Shaping a nanobody against a NodB homology domain

Our target is a NodB homology domain-containing protein from Actinomycetota, possibly just one domain of it: MPSPCDRAVALTFDDGPHPVWTPRVLAALQSCDASATFFVHAAQAERHVRLVEKILHGGHEIGLHCWRHLRHGRHSAAVIEADTNRALEALGGVGVHPCWWRVPWGQLGPSTPRIARTRGLRVIGWDLDTHDWRGDRAVTMLEHVTPGLRPGAIVLMHDGLGPGARRTLCGETVRLLAPLVRALRERGCEPTTVSAALRCCPT

Our starting binder is a nanobody of 117 residues: QLQLVESGGGLVQAGGSLRLSCTASGSTDLMGWFRQGPGKEREFVASIMVLGGSTYYVDSVKGRFTISRDNAKNTLYLQMNSLKSEDTAVYYCAAIPLGSRNRAWHWGKGTRVTVSS

Folding the sequences together gives this model.
């Protein structure tokens, strides 16, 4: 029998930590005995140290999202480099040293790969976008992503309200989690971290 | 494979104290205590990061329970003071192995704590 790690699917959440929604996402994950990766805004992490601790003490993984939500393709290398340095400084101050970087908008600039390499970060995208940012109902999101659930897939969700959000609440994301985890396990897949789904972890 | 062995459960009167212990067979990143009361779902109680010693507690036990670890003995403790009847539960030691990519909790068999009125 393949181990749970062999059939891992990464559950990922951008734009947190959020004082209301991140705790509710964490509670839903605990109820399902699932782990996940949270790509955080470093400024929010710095403001909400206890939430960062709650994520880590829940057994989850933290990745870098940003300090500001800049499109890398629209800014100079120096601007992106400074933003990344500030973010890593803030995360280091709260005890987080991420391996994974999900850049804002999924948009890489010409300098993004070098900036990542020199800081020990690996840039990560996604395979399955729930589109939870636009206010879809949980059942609709589930139907949308279920056909693509497979080992190694990376599922994009949000536990916060980023600049592109067309919703004011993350409640449908919270409601999505239990049925999404059930759908994964029915397919023999296990909901987990990016590190598990990709079978790598930067040293 | 990581093994966790709890001890220290028992019967105690309300207001009393009890100390739980858990010995781990291997290296861990994160260790903690969960509990399951009669007819309830298992709930988080407290955890400690092995590196750096950072702790986290559920609100209902803050100020009454203290989680700690003896690195040399690879043993986790939960000091429970000012016990209340609602603390009655089976207490489970839990840990995430060092270097775990999937961050899956490994569980002990549990130790029963009963708080009498």
């Amino acid at each position: 029998m393949p181990s749970p790690c062999d059939r891992a699917v990464a559950l990922t959440f951008d734009d947190g930590p959020h004082p209301v929604w991140t705790p509710r996402v964490l509670a839903a994950l605990q109820s399902c005995d699932a782990s996940a990766t949270f790509f955080v805004h470093a400024a929010q992490a710095e403001r909400h140290v206890r939430l960062v601790e709650k994520i880590l003490h829940g057994g989850h993984e933290i990745g870098l999202h940003c300090w500001r939500h800049l499109r890398h393709g629209r800014h100079s290398a120096a601007v992106i480099e400074a933003d990344t340095n500030r973010a890593l400084e803030a995360l280091g101050g709260v005890g987080v040293h991420p391996c994974w970087w999900r850049v804002p908008w999924g948009q890489l600039g010409p300098s993004t790969p070098r900036i990542a390499r020199t800081r020990g970060l690996r840039v990560i995208g996604w395979d399955l976008d729930t589109h939870d940012w636009r206010g879809d109902r949980a059942v609709t999101m589930l139907e949308h992503v279920t056909p693509g659930l497979r080992p190694g897939a990376i599922v994009l969700m949000h536990d916060g309200l980023g600049p592109g959000a067309r919703r004011t609440l993350c409640g449908e994301t919270v409601r999505l989690l239990a049925p999404l985890v059930r759908a994964l396990r029915e397919r023999g897949c296990e909901p987990t971290t990016v590190s598990a789904a990709l079978r790598c972890c930067p040293t | 494979q990581l093994q966790l062995v709890e001890s220290g459960g028992g019967l105690v009167q309300a207001g009393g104290s009890l100390r739980l212990s858990c010995t781990a067979s291997g290296s861990t990143d994160l260790m903690g205590w969960f509990r399951q009361g009669p007819g309830k779902e298992r709930e988080f109680v407290a955890s400690i990061m092995v590196l750096g010693g950072s702790t986290y507690y559920v609100d209902s036990v803050k100020g009454r329970f203290t989680i700690s670890r003896d690195n040399a003995k690879n043993t986790l403790y939960l000091q429970m003071n000012s016990l209340k009847s609602e603390d009655t539960a089976v207490y489970y030691c839990a840990a995430i192995p060092l270097g775990s990519r999937n961050r899956a909790w490994h569980w002990g068999k549990g130790t029963r704590v009963t708080v009498s009125s």

Let's look at the site, numbering each chain sequentially rather than by an antibody scheme. Target H57 sits in a helix, surrounded by binder L30, S47, M49, S54 and Y56. The binder's third hypervariable loop, CDR3, covers target G59 and reaches S35, T192, T193 and the helix bearing S195. Every structure and outcome here is computed, not measured in a lab.

We begin with G52->S + W105->R. Binder G52, in CDR2, has no lasting contact with the target, while W105, in CDR3, only grazes target H57, G58 and G59. The double substitution enhances predicted affinity, and we carry both changes forward. S52 makes no lasting contact either, but R105 hydrogen-bonds to the backbone of target G58, and binder R103 now rests against target S35. Arginine plausibly suits the carbonyls exposed at the end of a helix, though we cannot separate the two changes.

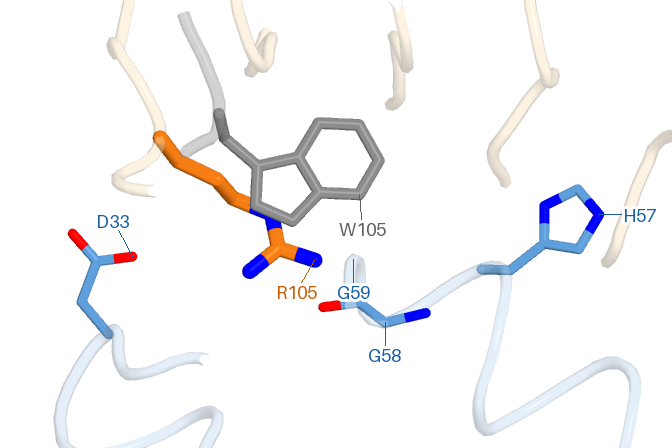
Binder W105->R beside target D33, H57, G58 and G59, with the old side chain gray, the new one orange and target residues blue. The close-ups each come from a single predicted structure, whose polar contacts are dashed; only those that persist from model to model count as bonds in the text.

Now take S54->H + R105->H. Binder S54 hydrogen-bonds to target H57, and R105 to the backbone of target G58. Should the binder carry both histidines, its affinity is expected to fall far below that of the best design so far. No reliable binding arrangement emerges, so we have no new contacts to inspect. Histidine may be too bulky to replace serine, or too short to replace arginine.

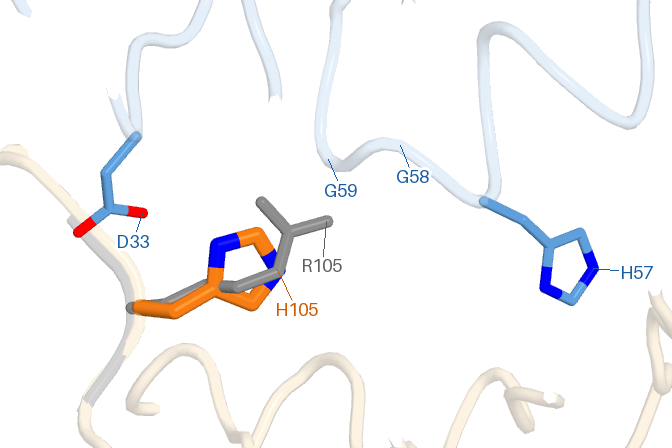
Binder R105->H, overlaid on the earlier pose, with target D33, H57, G58 and G59.

Our next variant is Y56->N + R103->H. Binder Y56 lies along target R50, E53, K54 and H57, and binder R103 touches target S35. Predicted affinity after these changes stands far below that of the best design so far. The binder cannot be placed with confidence. Perhaps asparagine covers too little of the helix, or histidine lacks the reach needed in CDR3.

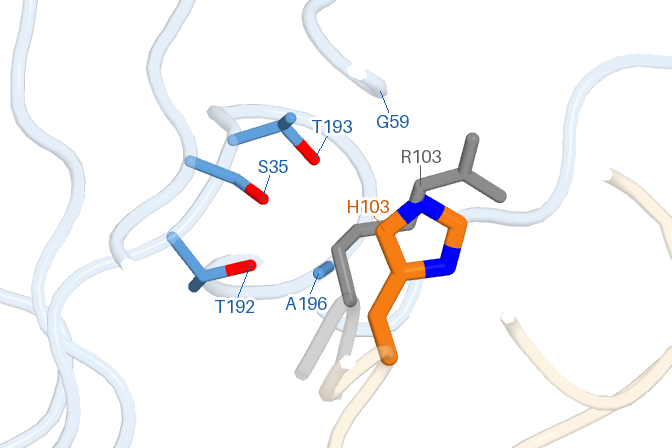
Binder R103->H, overlaid on the earlier pose, near target S35, G59 and T193.

Consider M49->D + R103->Q. Binder M49 nestles against target L56 and H57, while R103 leans on target S35. These substitutions sharply reduce predicted affinity and leave the pose uncertain. Burying a carboxylate beside leucine is probably costly, although the loss of arginine's charge could matter too.

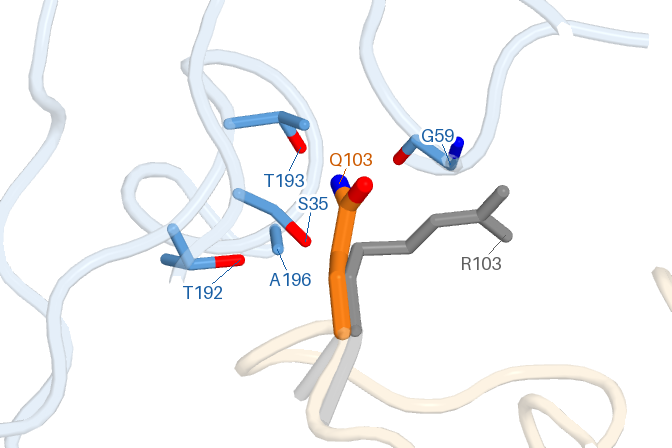
Binder R103->Q on the earlier pose, near target S35, G59 and T193.

With M49->N + R105->W, we alter the side chain against target L56 and H57 and the one bonded to the backbone of target G58. Should the binder carry this pair, its computed affinity will drop steeply. There is no convincing complex to examine. Since the starting design docks with tryptophan at 105, suspicion falls on the polar asparagine at a greasy contact, though this variant does not isolate it.

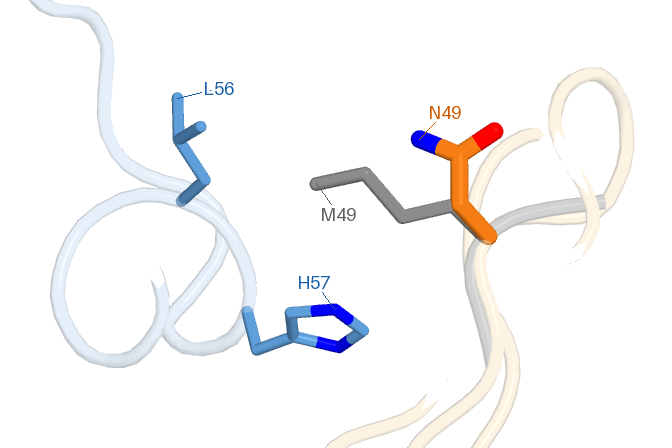
Binder M49->N on the earlier pose, with target L56 and H57.

Next comes T55->N + R103->N. Binder T55, in CDR2, only brushes target H57, and R103 meets target S35. Modelled affinity ends up far below that of the best design so far, with no dependable pose. Shortening residue 103 may deprive CDR3 of support, or the branched threonine may help CDR2 hold its shape.

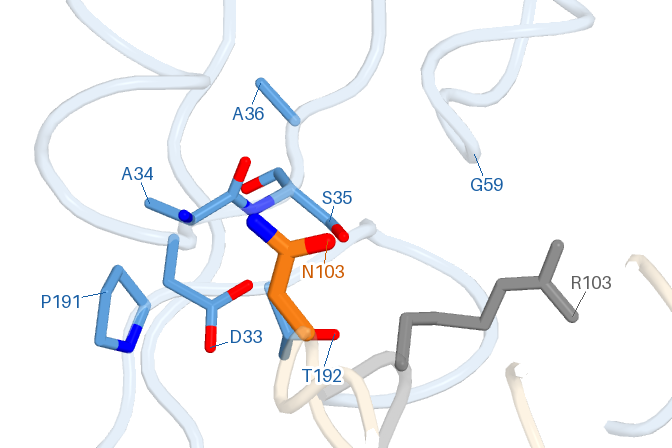
Binder R103->N on the earlier pose, near target D33, S35, G59 and T192.

Let's turn to S47->H + Y56->E. Binder S47, just before CDR2, hydrogen-bonds to target H57, and Y56 spans target R50, E53, K54 and H57. The substitutions greatly reduce predicted affinity, and the binder's placement is unresolved. You might expect glutamate to suit target R50 and K54, but target E53 is also close and could repel it. Histidine at 47 may meanwhile crowd target H57.

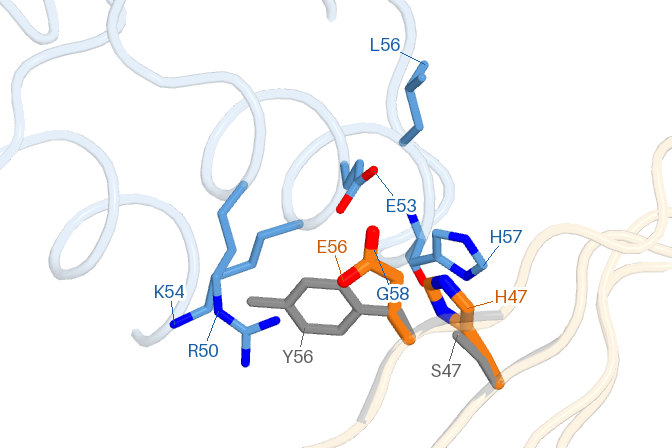
Binder S47->H + Y56->E on the earlier pose, along target R50, E53, K54 and H57.

What about M49->Y + R105->W? The binder's methionine touches target L56 and H57, and its arginine bonds to the backbone of target G58. Should both become aromatic, affinity is predicted to fall a long way. We get no trustworthy pose. Tyrosine offers plenty of nonpolar surface, so any trouble at 49 may be one of bulk, compounded by losing the arginine at 105.

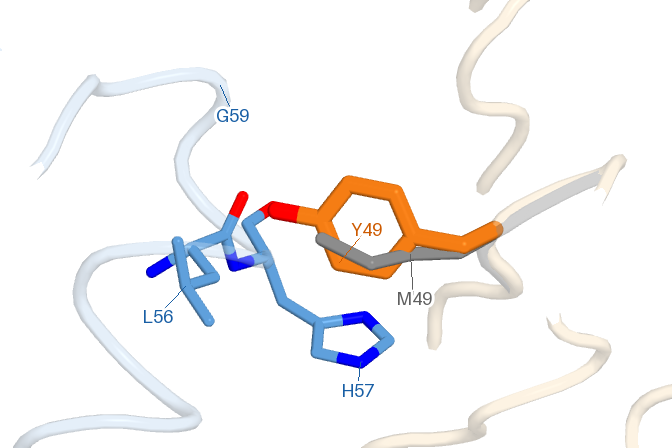
Binder M49->Y on the earlier pose, with target L56, H57 and G59.

In M49->N + Y56->K, both changes face the same helix, where binder M49 meets target L56 and H57 and Y56 covers target R50, E53, K54 and H57. Computed affinity stands far below that of the best design so far, and the docking is uncertain. Asparagine probably weakens the nonpolar contact, while lysine would bring positive charge toward target R50 and K54.

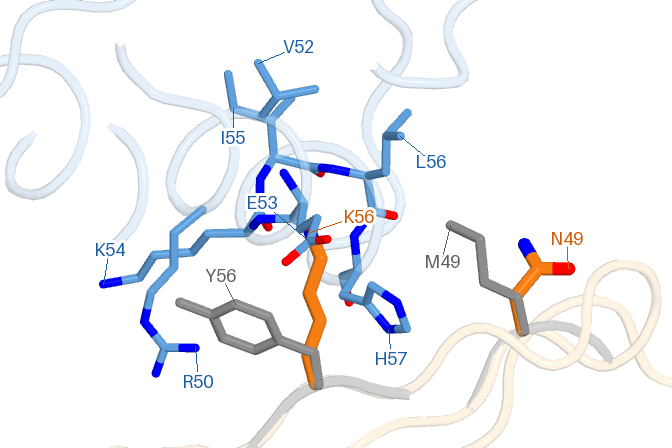
Binder M49->N + Y56->K on the earlier pose, along target R50, E53, K54, L56 and H57.

Now for Y56->G + R105->K, which replaces the ring lying along target R50, E53, K54 and H57 and the arginine bonded to target G58. This pair reduces predicted affinity. The binder adopts a different pose, with G56 just skimming target L56 and G95, and K105 hydrogen-bonding to the backbone of target H57. Lysine can apparently still serve as a backbone partner, while losing the ring may let the binder shift.

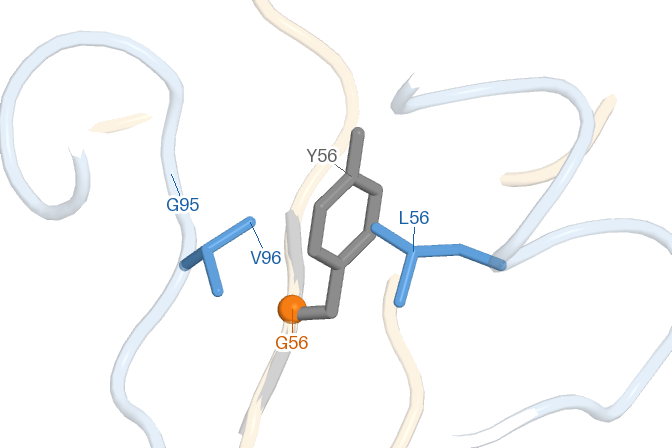
Binder Y56->G, with the old binder laid onto the new pose, near target L56, G95 and V96.

Another variant is M49->L + L51->G. Binder M49 sits against target L56 and H57, and L51, also in CDR2, has no persistent target contact. Should the binder carry these changes, its affinity is predicted to rise, and this becomes the best design so far. L49 keeps both of methionine's partners, and G51 has no persistent contact either.

Over in CDR3, contacts seen in the starting design return: binder I96 meets target G59, and R101 touches target S195 and makes a backbone hydrogen bond to target T193. Binder R103 leaves target S35. Leucine may fill the same space with less flexibility to lose, or glycine may ease the CDR2 turn; the local contacts do not tell us which.

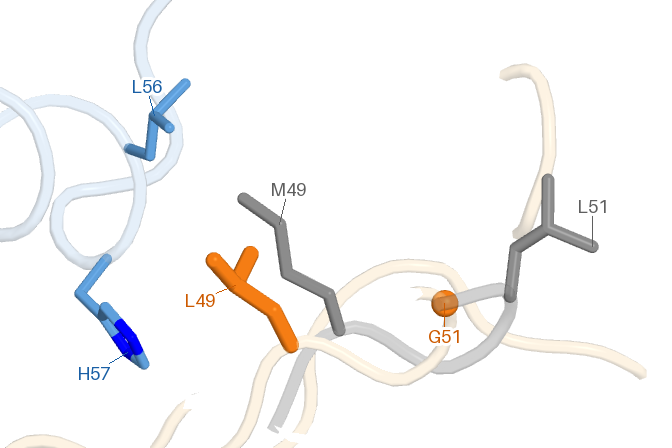
Binder M49->L + L51->G with target L56 and H57.

From that design we try S47->H + T55->H. Binder S47 hydrogen-bonds to target H57, which T55 only brushes. Predicted affinity lands far below that of the best design so far, without a credible pose. Two extra rings may be more than the space around target H57 can hold.

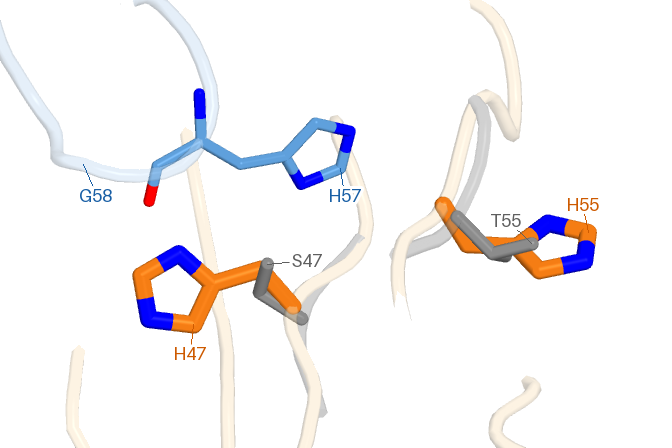
Binder S47->H + T55->H on the earlier pose, with target H57 and G58.

Then there is S47->Q + I96->S. Binder S47 bonds to target H57, and I96 presses against target G59. The substitutions cut predicted affinity severely, leaving the complex ill defined. Glutamine can form hydrogen bonds but may be too long here, and serine would offer little cover for the target's glycine.

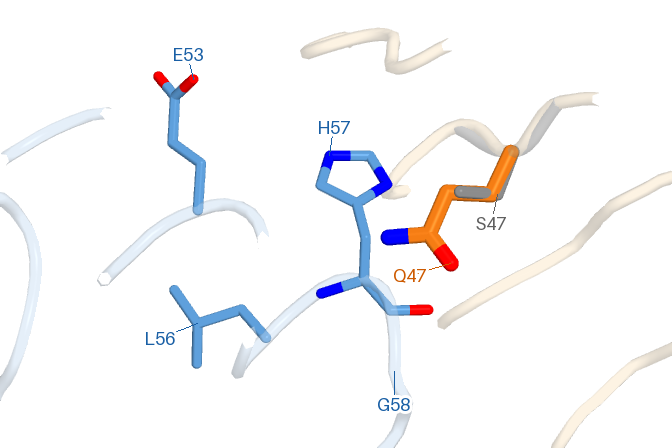
Binder S47->Q on the earlier pose, near target E53, L56, H57 and G58.

R101->A + R103->F lies wholly in CDR3. Binder R101 makes a backbone hydrogen bond to target T193 and lies against target S195, A196 and R199, despite sharing R199's charge. Binder R103 touches target G59 and T193 and hydrogen-bonds to the G59 backbone. Should both arginines be replaced this way, modelled affinity will fall sharply. No clear pose emerges. Any relief of charge repulsion seems outweighed, perhaps because alanine offers little surface and phenylalanine's ring cannot donate that hydrogen bond.

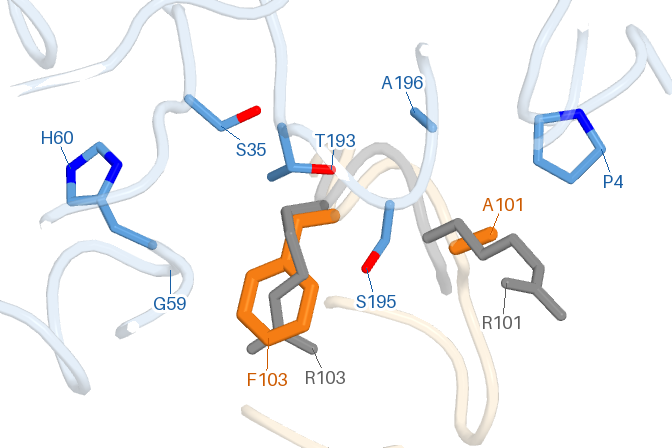
Binder R101->A + R103->F on the earlier pose, near target G59, T193, S195 and A196.

Consider L49->Y + R103->N. Binder L49 contacts target L56 and H57, while R103 bonds to the backbone of target G59 and touches target T193. Expected affinity stands far below that of the best design so far, and the binding geometry is in doubt. Tyrosine may again be too large, and asparagine too short to reach the target backbone.

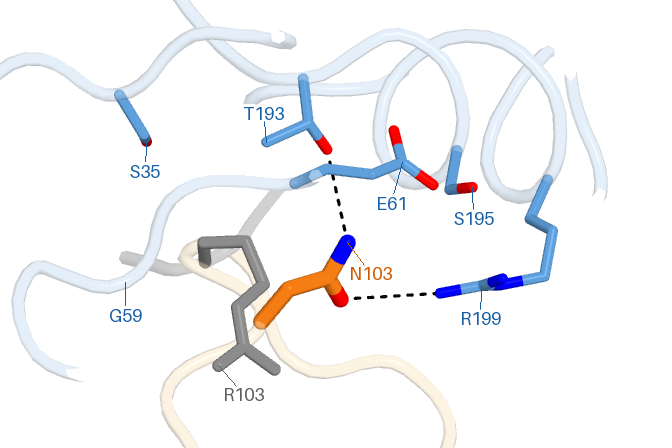
Binder R103->N near target S35, G59, E61 and T193.

Now take S47->L + Y56->F. Binder S47 hydrogen-bonds to target H57, and Y56 in this design rests on target K54 and H57. These substitutions lower predicted affinity by a wide margin, with no reliable placement. Phenylalanine keeps the ring, so the bulky leucine, whose side chain cannot hydrogen-bond, is the likelier cause. Still, we cannot rule out a role for tyrosine's hydroxyl.

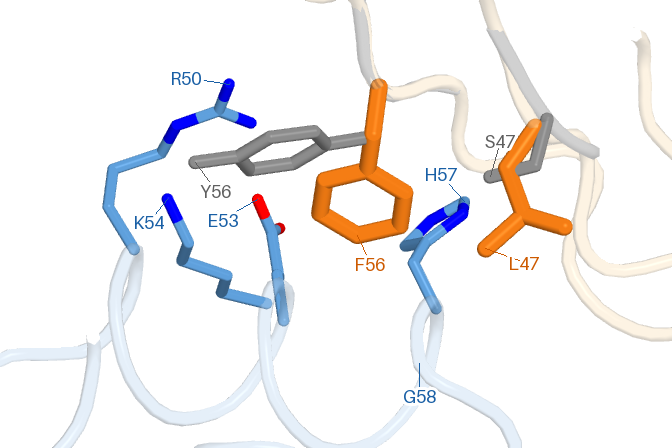
Binder S47->L + Y56->F on the earlier pose, along target R50, E53, K54 and H57.

The best design overall therefore carries M49->L + L51->G + G52->S + W105->R. Its interface is modelled with confidence, and its predicted affinity is far above that of the start. Here is its sequence: QLQLVESGGGLVQAGGSLRLSCTASGSTDLMGWFRQGPGKEREFVASILVGSGSTYYVDSVKGRFTISRDNAKNTLYLQMNSLKSEDTAVYYCAAIPLGSRNRARHWGKGTRVTVSS

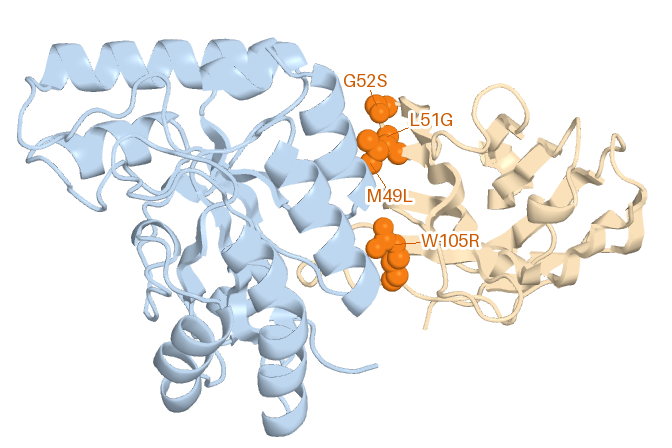
The whole final complex, with the target pale blue, the binder pale orange and side chains that differ from the start as orange spheres.

So what does this target want? The changes all come in pairs, so lessons about single positions are inferences. The predictions favor a close fit around target H57: small hydrogen-bonding serines at binder 47 and 54, a medium-sized nonpolar side chain such as leucine at 49, and tyrosine at 56 along the helix, with binder L30 alongside.

In CDR3, they favor isoleucine at 96 against target G59, and long hydrogen-bond donors, the arginines at 103 and 105, reaching the target backbone from H57 to G59. Binder R101 and N102 add backbone hydrogen bonds to target T193, T192 and S35. The predictions argue against enlarging binder 47 or 54, putting a polar, charged or aromatic residue at 49, replacing T55 or Y56, or trading the CDR3 arginines for short or ring-bearing side chains.